The starting design is a nanobody directed at a DNA-binding protein from Methylobacteriaceae.

Target sequence: MSANPQVHSPAQAPAVSSHAAVFDRIRNGLNVRVSDLAPVIGITEQGLYRAIREKRVEAISIGRAVFVPARVAAPLVGMRADAIAA

Starting nanobody: QVQLVESGGGLVQAGGSLRLSCAASGSIPSNNIMGWYRQAPGKQRELVAAITISGTSIYADSVKGRFTISRDNAKNTVYLQMNSLKPGDTAVYYCNLRYYGSGERYSYWGQGTQVTVSS

Computed backbone of the complex, before any changes:
């Protein structure tokens, strides 16, 4: 049976609403926690921290939390830079 | 929309190398992320590596230092160079292209290419 929706693949995460919140945060120009961004890209937190440590992904620390700025996160989720609010 | 065609899979001895290619065709968005996922029998599909249009790459810990993702934007093609292959890398490898536009998430998958690493 070919009842699949055209918008998303079968590999879409079960918690679609939590991923939508991350996309909304990026679209609004807000920093995103590594712990929230990693599952949206489909990698472990350890993998994303490694990319940050190796200077392939820019990040900032606020207290003990590590964040990825929206401009950096957008391409990692396939979002155009001009889709980010000012 | 977007069609993805993988190639380069096959049988290789442990310690060997393979290079996977994935060509994207159709209406390809100007901003996207391409990547490779893999799925072994009875396991969940997992991200192996992904790369943005500007060349920023991310990798699963299990392949760090052994696999290299790259892309040729003129050809809309992504590559995965796999070195020092281990039997645990045996899986079907799927190409993926994702983008976000106008509040919607879009994801496209290839048919997959089998990689088998013999001991």
């Amino acid at each position: 049976m070919s009842a699949n929706p055209q918008v998303h693949s079968p590999a879409q995460a079960p918690a679609v609403s939590s991923h939508a919140a991350v996309f909304d945060r990026i679209r609004n120009g807000l920093n995103v926690r590594v712990s929230d961004l990693a599952p949206v890209i489909g990698i472990t937190e350890q993998g994303l921290y490694r990319a940050i440590r190796e200077k392939r992904v820019e990040a900032i620390s606020i207290g003990r939390a590590v964040f990825v700025p929206a401009r950096v996160a957008a391409p990692l989720v396939g979002m155009r830079a001009d889709a980010i609010a000012a | 929309q977007v069609q993805l065609v993988e190639s380069g899979g096959g049988l290789v001895q442990a310690g060997g190398s393979l290079r996977l290619s994935c060509a994207a065709s159709g209406s390809i968005p100007s901003n996207n992320i391409m990547g490779w996922y893999r799925q072994a029998p009875g396991k969940q599909r997992e991200l192996v590596a992904a790369i943005t249009i500007s060349g920023t790459s991310i990798y699963a810990d299990s392949v760090k230092g052994r696999f290299t993702i790259s892309r040729d934007n003129a050809k809309n093609t992504v590559y995965l160079q796999m070195n020092s292959l281990k039997p645990g890398d045996t899986a079907v490898y799927y190409c993926n292209l994702r983008y976000y536009g106008s509040g919607e998430r879009y994801s496209y998958w290839g048919q997959g290419t089998q990689v088998t690493v013999s001991s």

Residues are numbered sequentially along each chain, not by an antibody scheme. All structures and binding effects here are computed, not measured, and may be mistaken.

The binder's CDR1 rests Asn31 against the target's Met79 and Arg80, and Ile33 against its Leu76. In CDR2, Thr52 meets target Pro75 and Leu76, Ser57 makes a backbone hydrogen bond to target Arg56, and Ile58 lies against target Ile41 and Ile43. In CDR3, Arg98 bonds to the target backbone at Val40 and Ile41, while Tyr100 contacts target Phe23, Arg27, Gly78 and Met79. Each round alters the parent sequence, meaning the best binder so far.

## Round 1: position 33

Q: If the parent sequence acquires methionine in place of Ile33, which way is binding predicted to move?

A: Downward, most likely. Ile33 rests against the target's Leu76, but the variant has no reliable placement on the target. A flexible, unbranched side chain may seat less well here. Isoleucine stays.

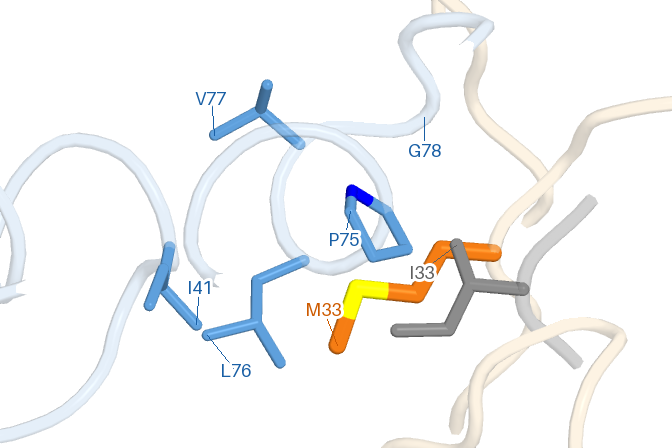
Methionine in place of Ile33 near target Ile41 and Leu76, with the old side chain gray, the new one orange and target residues blue. Only one of the repeated predictions is pictured each time, with dashes for its possible hydrogen bonds; the discussion ignores those that don't recur across predictions.

## Round 2: positions 57 and 98

Q: Do leucine in place of Ser57 and tyrosine in place of Arg98 make a weaker predicted binder?

A: Yes, weaker. The original residues hydrogen-bond to the target, Ser57 at Arg56 and Arg98 at Val40 and Ile41. The variant's position is uncertain, and neither substitution can be blamed individually. Both are dropped.

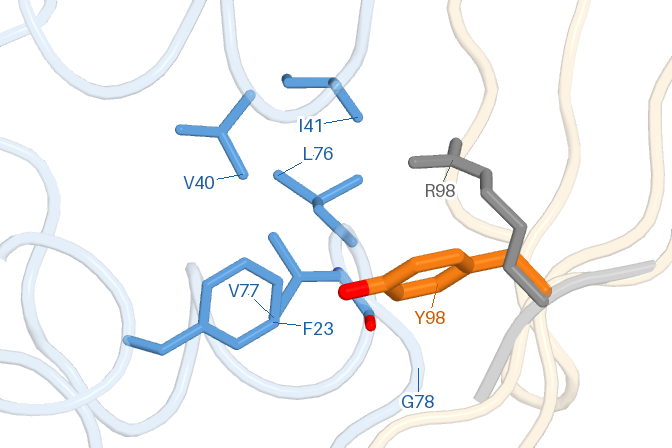
Tyrosine in place of Arg98, laid onto the earlier pose near target Val40, Ile41 and Val77.

## Round 3: position 33

Q: Is predicted binding preserved with valine in place of Ile33?

A: Preserved and improved. Valine keeps the contact with target Leu76, and being branched but smaller may let the binder resettle. As the pose shifts, binder Arg105 takes over from Arg98 in bonding to the target's Val40 backbone, and binder Ile58 leaves target Ile41. Valine is carried forward.

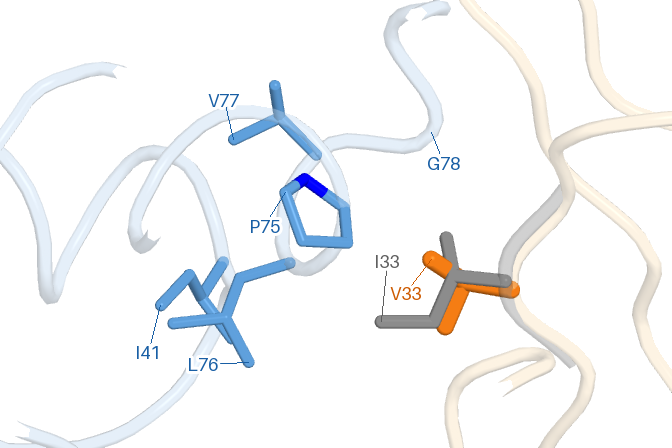
Valine in place of Ile33, beside target Pro75 and Leu76.

## Round 4: position 100

Q: How is modelled binding affected by tryptophan in place of Tyr100?

A: Negatively. Tryptophan still lies against the target's Phe23 and Met79 and keeps the backbone bond to its Gly78, but the hydrogen bond to its Arg27 disappears. That loss or the bulkier ring may contribute. Tyrosine stays.

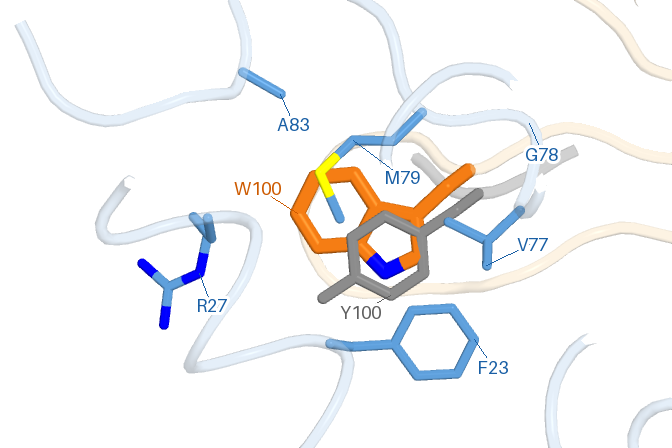
Tryptophan in place of Tyr100, among target Phe23, Arg27 and Met79.

## Round 5: positions 57 and 58

Q: Are glutamate in place of Ser57 and tryptophan in place of Ile58 together predicted to be beneficial, detrimental or neutral?

A: Strongly detrimental. Ser57 bonds to target Arg56 and Ile58 touches target Ile43, whereas the variant finds no dependable binding position. Both new side chains are larger, so crowding is plausible, though their effects cannot be separated. Neither is kept.

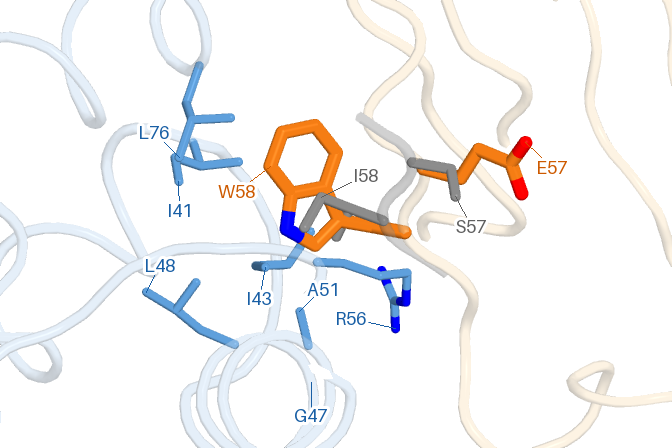
Glutamate in place of Ser57 and tryptophan in place of Ile58, near target Ile41, Ile43 and Arg56.

## Round 6: positions 33 and 98

Q: With arginine in place of Val33 and tyrosine in place of Arg98, where is binding expected to go?

A: Upward, most likely. Arg33 retains the contact with target Leu76 and hydrogen-bonds to the target backbone at Ile41 and Leu76. Tyr98 gives up the old arginine's bond to Ile41 and settles against target Val77. In the shifted pose, binder Ile58 regains target Ile41. The pair seems complementary, with one supplying hydrogen-bond donors and the other a nonpolar face. Both enter the parent sequence.

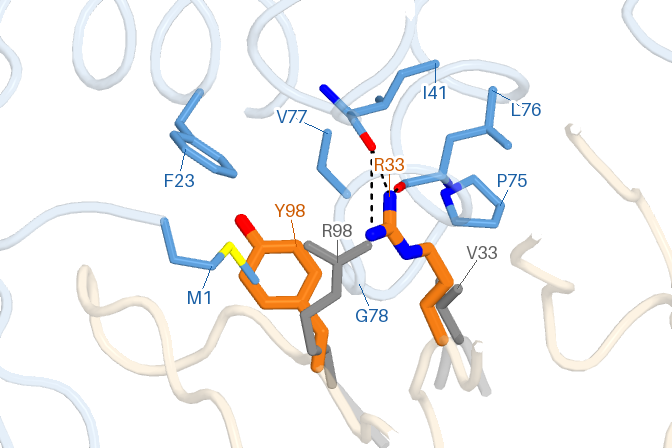
Arginine in place of Val33 and tyrosine in place of Arg98, near target Ile41, Leu76 and Val77.

## Round 7: position 100

Q: Does phenylalanine in place of Tyr100 weaken predicted binding?

A: Yes. Both rings touch the target's Phe23 and Met79 and share the backbone bond to its Gly78, and binder Asp61 even gains contact with target Gln46. Tyrosine has no bond to target Arg27 in this parent, so the contacts leave the decline unexplained. Tyrosine is retained.

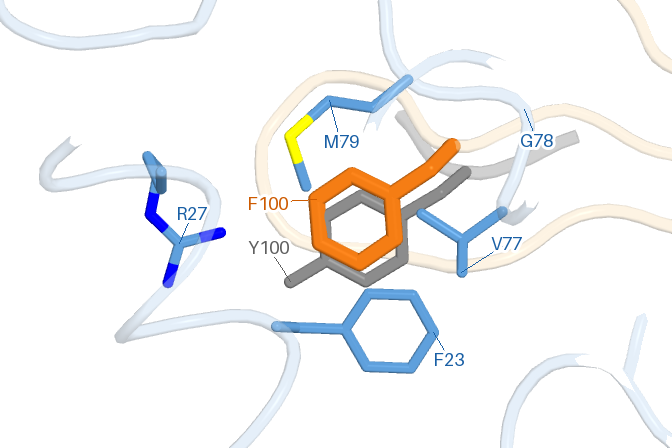
Phenylalanine in place of Tyr100, beside target Phe23 and Met79.

## Round 8: positions 33, 99 and 108

Q: Is modelled binding preserved with methionine in place of Arg33, isoleucine in place of Tyr99 and asparagine in place of Tyr108?

A: No, it is greatly reduced, and no trustworthy pose emerges. Methionine cannot supply arginine's bonds to the target's Ile41 and Leu76. Tyr99 only grazes the target and Tyr108 has no lasting contact, but either could support the binder's fold, so the cause remains open. All three are discarded.

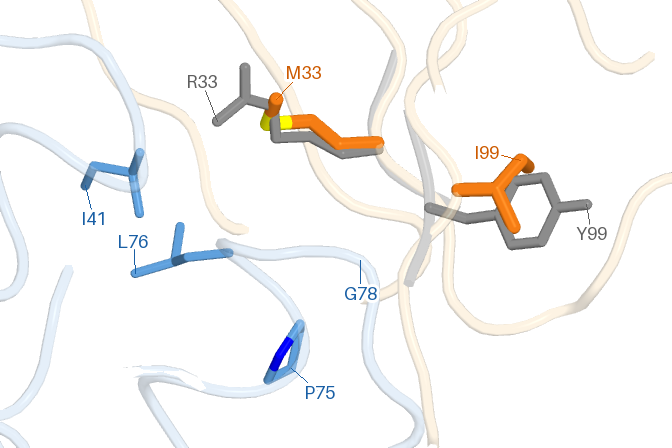
Methionine in place of Arg33 and isoleucine in place of Tyr99, laid onto the earlier pose near target Ile41, Leu76 and Gly78.

## Round 9: position 59

Q: How does threonine in place of Tyr59 affect predicted binding?

A: Negatively. Tyrosine lies against target Arg56, while threonine hydrogen-bonds to target Arg50 instead. The pose moves, and binder Asp61 trades its bond to target Thr44 for contact with Gln46. The new bonds apparently do not replace a broad ring against arginine. Tyr59 stays.

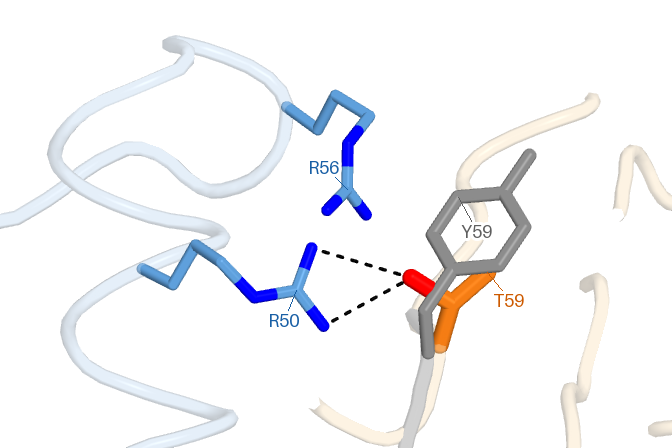
Threonine in place of Tyr59, near target Arg50 and Arg56.

## Round 10: position 98

Q: Which predicted label suits threonine in place of Tyr98: beneficial, detrimental or neutral?

A: Detrimental. Tyrosine presses against the target's Val77, whereas threonine only brushes Val77 and Gly78, probably because it is too short. The parent sequence is unchanged.

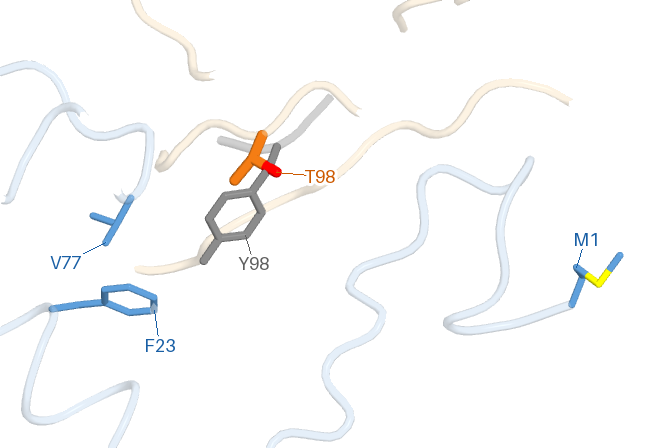
Threonine in place of Tyr98, near target Phe23 and Val77.

## Round 11: position 31

Q: If tryptophan goes in place of Asn31, which way should modelled binding move?

A: Upward, most likely. Asparagine touches target Arg80 and bonds to the Met79 backbone. Tryptophan lies against both and bonds to the target's Gly78 backbone, suggesting that a broad ring with a donor suits this loop. The pose shifts, binder Ala60 gains a backbone bond to target Arg50, and binder Tyr98 reaches Gly78. Tryptophan is adopted.

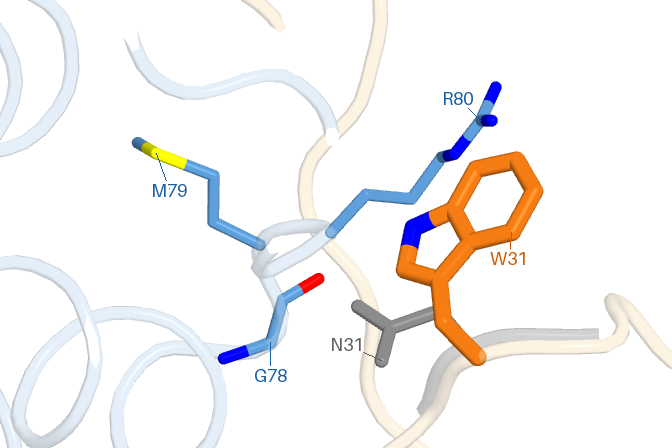
Tryptophan in place of Asn31, beside target Gly78, Met79 and Arg80.

## Round 12: positions 100 and 101

Q: Do arginine in place of Tyr100 and aspartate in place of Gly101 make a weaker predicted binder?

A: No, a stronger one. Arg100 keeps the contacts with target Phe23 and Met79 and the backbone bond to Gly78, against which it now also rests. It lacks the bond that tyrosine makes to target Arg27 in this parent. Position 101 has no stable target contact before or after. The pose shifts and binder Leu47, Ala60 and Arg105 each lose a contact, so the gain has no clear explanation. Both substitutions are kept.

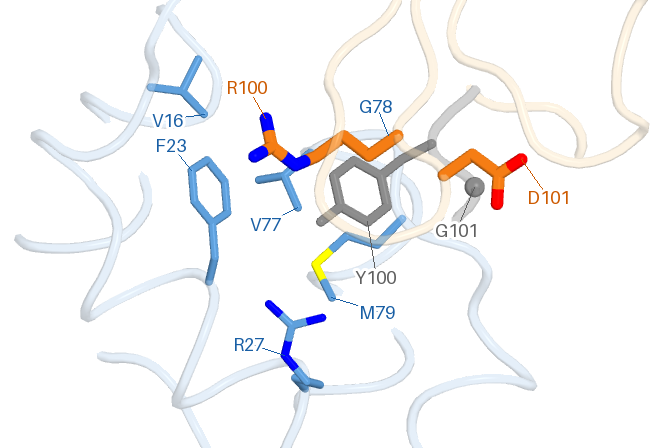
Arginine in place of Tyr100 and aspartate in place of Gly101, near target Phe23, Arg27 and Met79.

## Round 13: position 59

Q: Is predicted binding preserved with histidine in place of Tyr59?

A: No, it falls sharply. Tyrosine covers target Arg56 and makes a backbone bond to target Arg50, but histidine only skims the target's Gly47 and Arg56. The binder moves, and its Arg100 loses target Met79. As with threonine, a smaller side chain seems inadequate. Tyrosine remains.

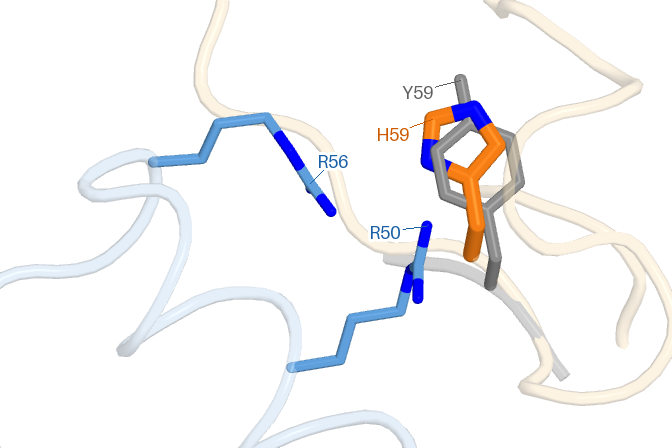
Histidine in place of Tyr59, near target Arg50 and Arg56.

## Round 14: position 57

Q: How is computed binding affected by leucine in place of Ser57?

A: Very negatively. Serine makes a backbone bond to target Arg56, while the variant cannot be placed reliably. Leucine has the same backbone atoms, so its side chain may obstruct the approach or alter CDR2's shape. This fits rounds 2 and 5, which also enlarged this position. Serine stays.

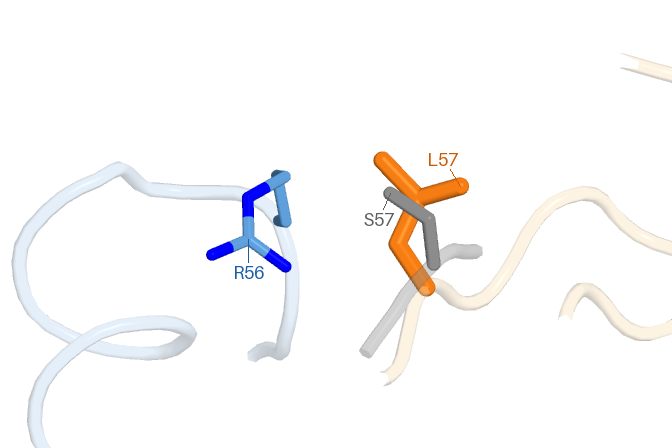
Leucine in place of Ser57, laid onto the earlier pose beside target Arg56.

## Round 15: positions 56, 100 and 107

Q: Are methionine in place of Thr56, tyrosine in place of Arg100 and histidine in place of Ser107 predicted to be beneficial, detrimental or neutral?

A: Beneficial. Threonine hardly reaches the target, whereas Met56 nestles against its nonpolar Val57, Val72, Pro75 and Leu76. Tyr100 keeps arginine's contacts and restores the bond to target Arg27. His107 loses serine's faint touch on target Gln6. With a shift in pose, binder Trp31 bonds to target Gly78 again, binder Arg105 regains target Phe23, and binder Arg33 loses its packing against target Leu76. Methionine's fit is a plausible contributor, but no substitution is isolated. All three are carried forward.

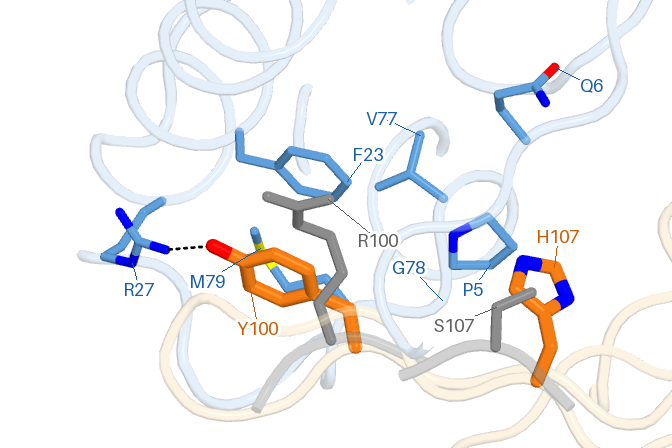
Tyrosine in place of Arg100 and histidine in place of Ser107, with target Gln6, Phe23, Arg27 and Met79.

## Round 16: positions 31 and 33

Q: With phenylalanine in place of Trp31 and valine in place of Arg33, which way is binding expected to move?

A: Downward, most likely. Phe31 keeps target Arg80 but loses Met79 and the bond to Gly78. Val33 touches target Leu76 but cannot bond to the backbone there or at Ile41. Contacts made by the binder's CDR3 also rearrange. Removing both side-chain donors probably costs more than is recovered, and neither substitution is kept.

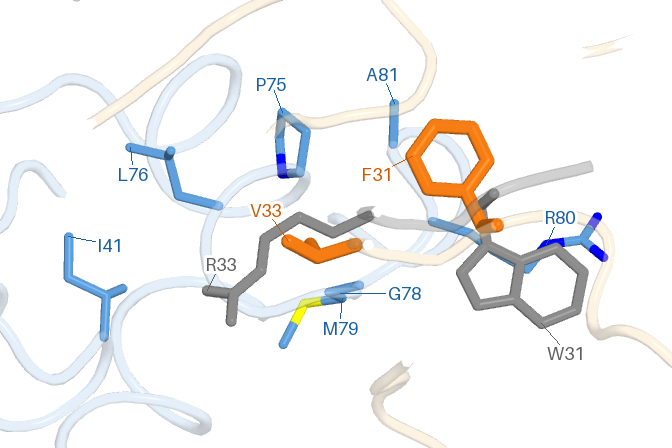
Phenylalanine in place of Trp31 and valine in place of Arg33, near target Ile41, Leu76, Gly78 and Arg80.

## Round 17: position 106

Q: Does aspartate in place of Tyr106 make a weaker predicted binder?

A: Yes, much weaker. Neither residue holds a contact with the target, and binder Arg33 even regains packing against target Leu76. The interface does not explain the drop, though tyrosine may help shape CDR3. It stays.

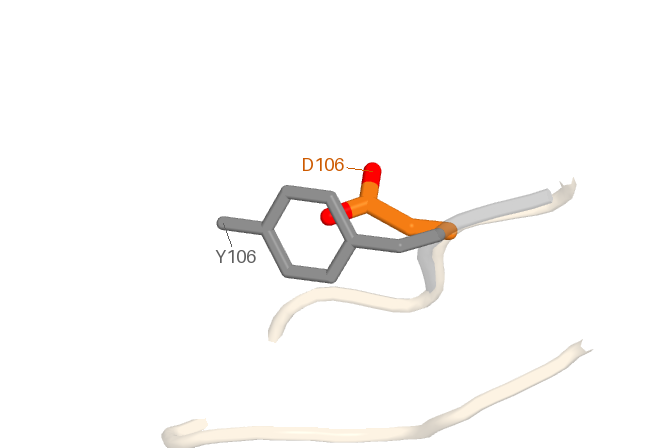
Aspartate in place of Tyr106, with no target residue close enough to be drawn.

## What the predictions favor

The best design comes from round 15. It carries Trp31, Arg33, Met56, Tyr98, Asp101 and His107, and is predicted to bind far better than the start, with a confidently modelled interface.

Final nanobody: QVQLVESGGGLVQAGGSLRLSCAASGSIPSWNRMGWYRQAPGKQRELVAAITISGMSIYADSVKGRFTISRDNAKNTVYLQMNSLKPGDTAVYYCNLYYYDSGERYHYWGQGTQVTVSS

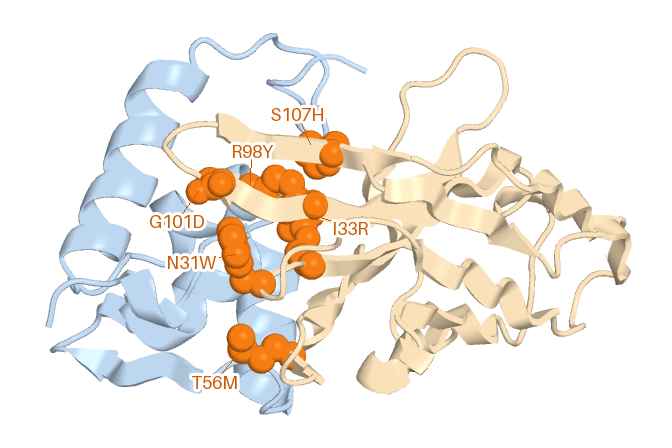
The final complex, with the target pale blue, the binder pale orange and side chains that differ from the start as orange spheres.

The predictions favor a binder that covers the target's stretch from Pro75 to Arg80 while hydrogen-bonding to its exposed backbone. That means a large ring with a donor at binder position 31, and arginine at 33, reaching target Ile41 and Leu76, paired with tyrosine at 98 against target Val77. At binder position 100, tyrosine spans target Phe23, Arg27 and Met79 and fares better than the other aromatics tried, though arginine also works alongside Asp101.

In CDR2, the favored arrangement is methionine at 56 on the target's nonpolar patch around Val57 and Val72, a small serine at 57, isoleucine at 58 against target Ile41 and Ile43, and tyrosine at 59 over target Arg56. The binder's framework adds Asp61, which forms a salt bridge with target Arg50.

The predictions argue against methionine at binder position 33, larger side chains at 57, smaller ones at 59, threonine at 98, and aspartate at 106, even though that last position makes no lasting contact with the target.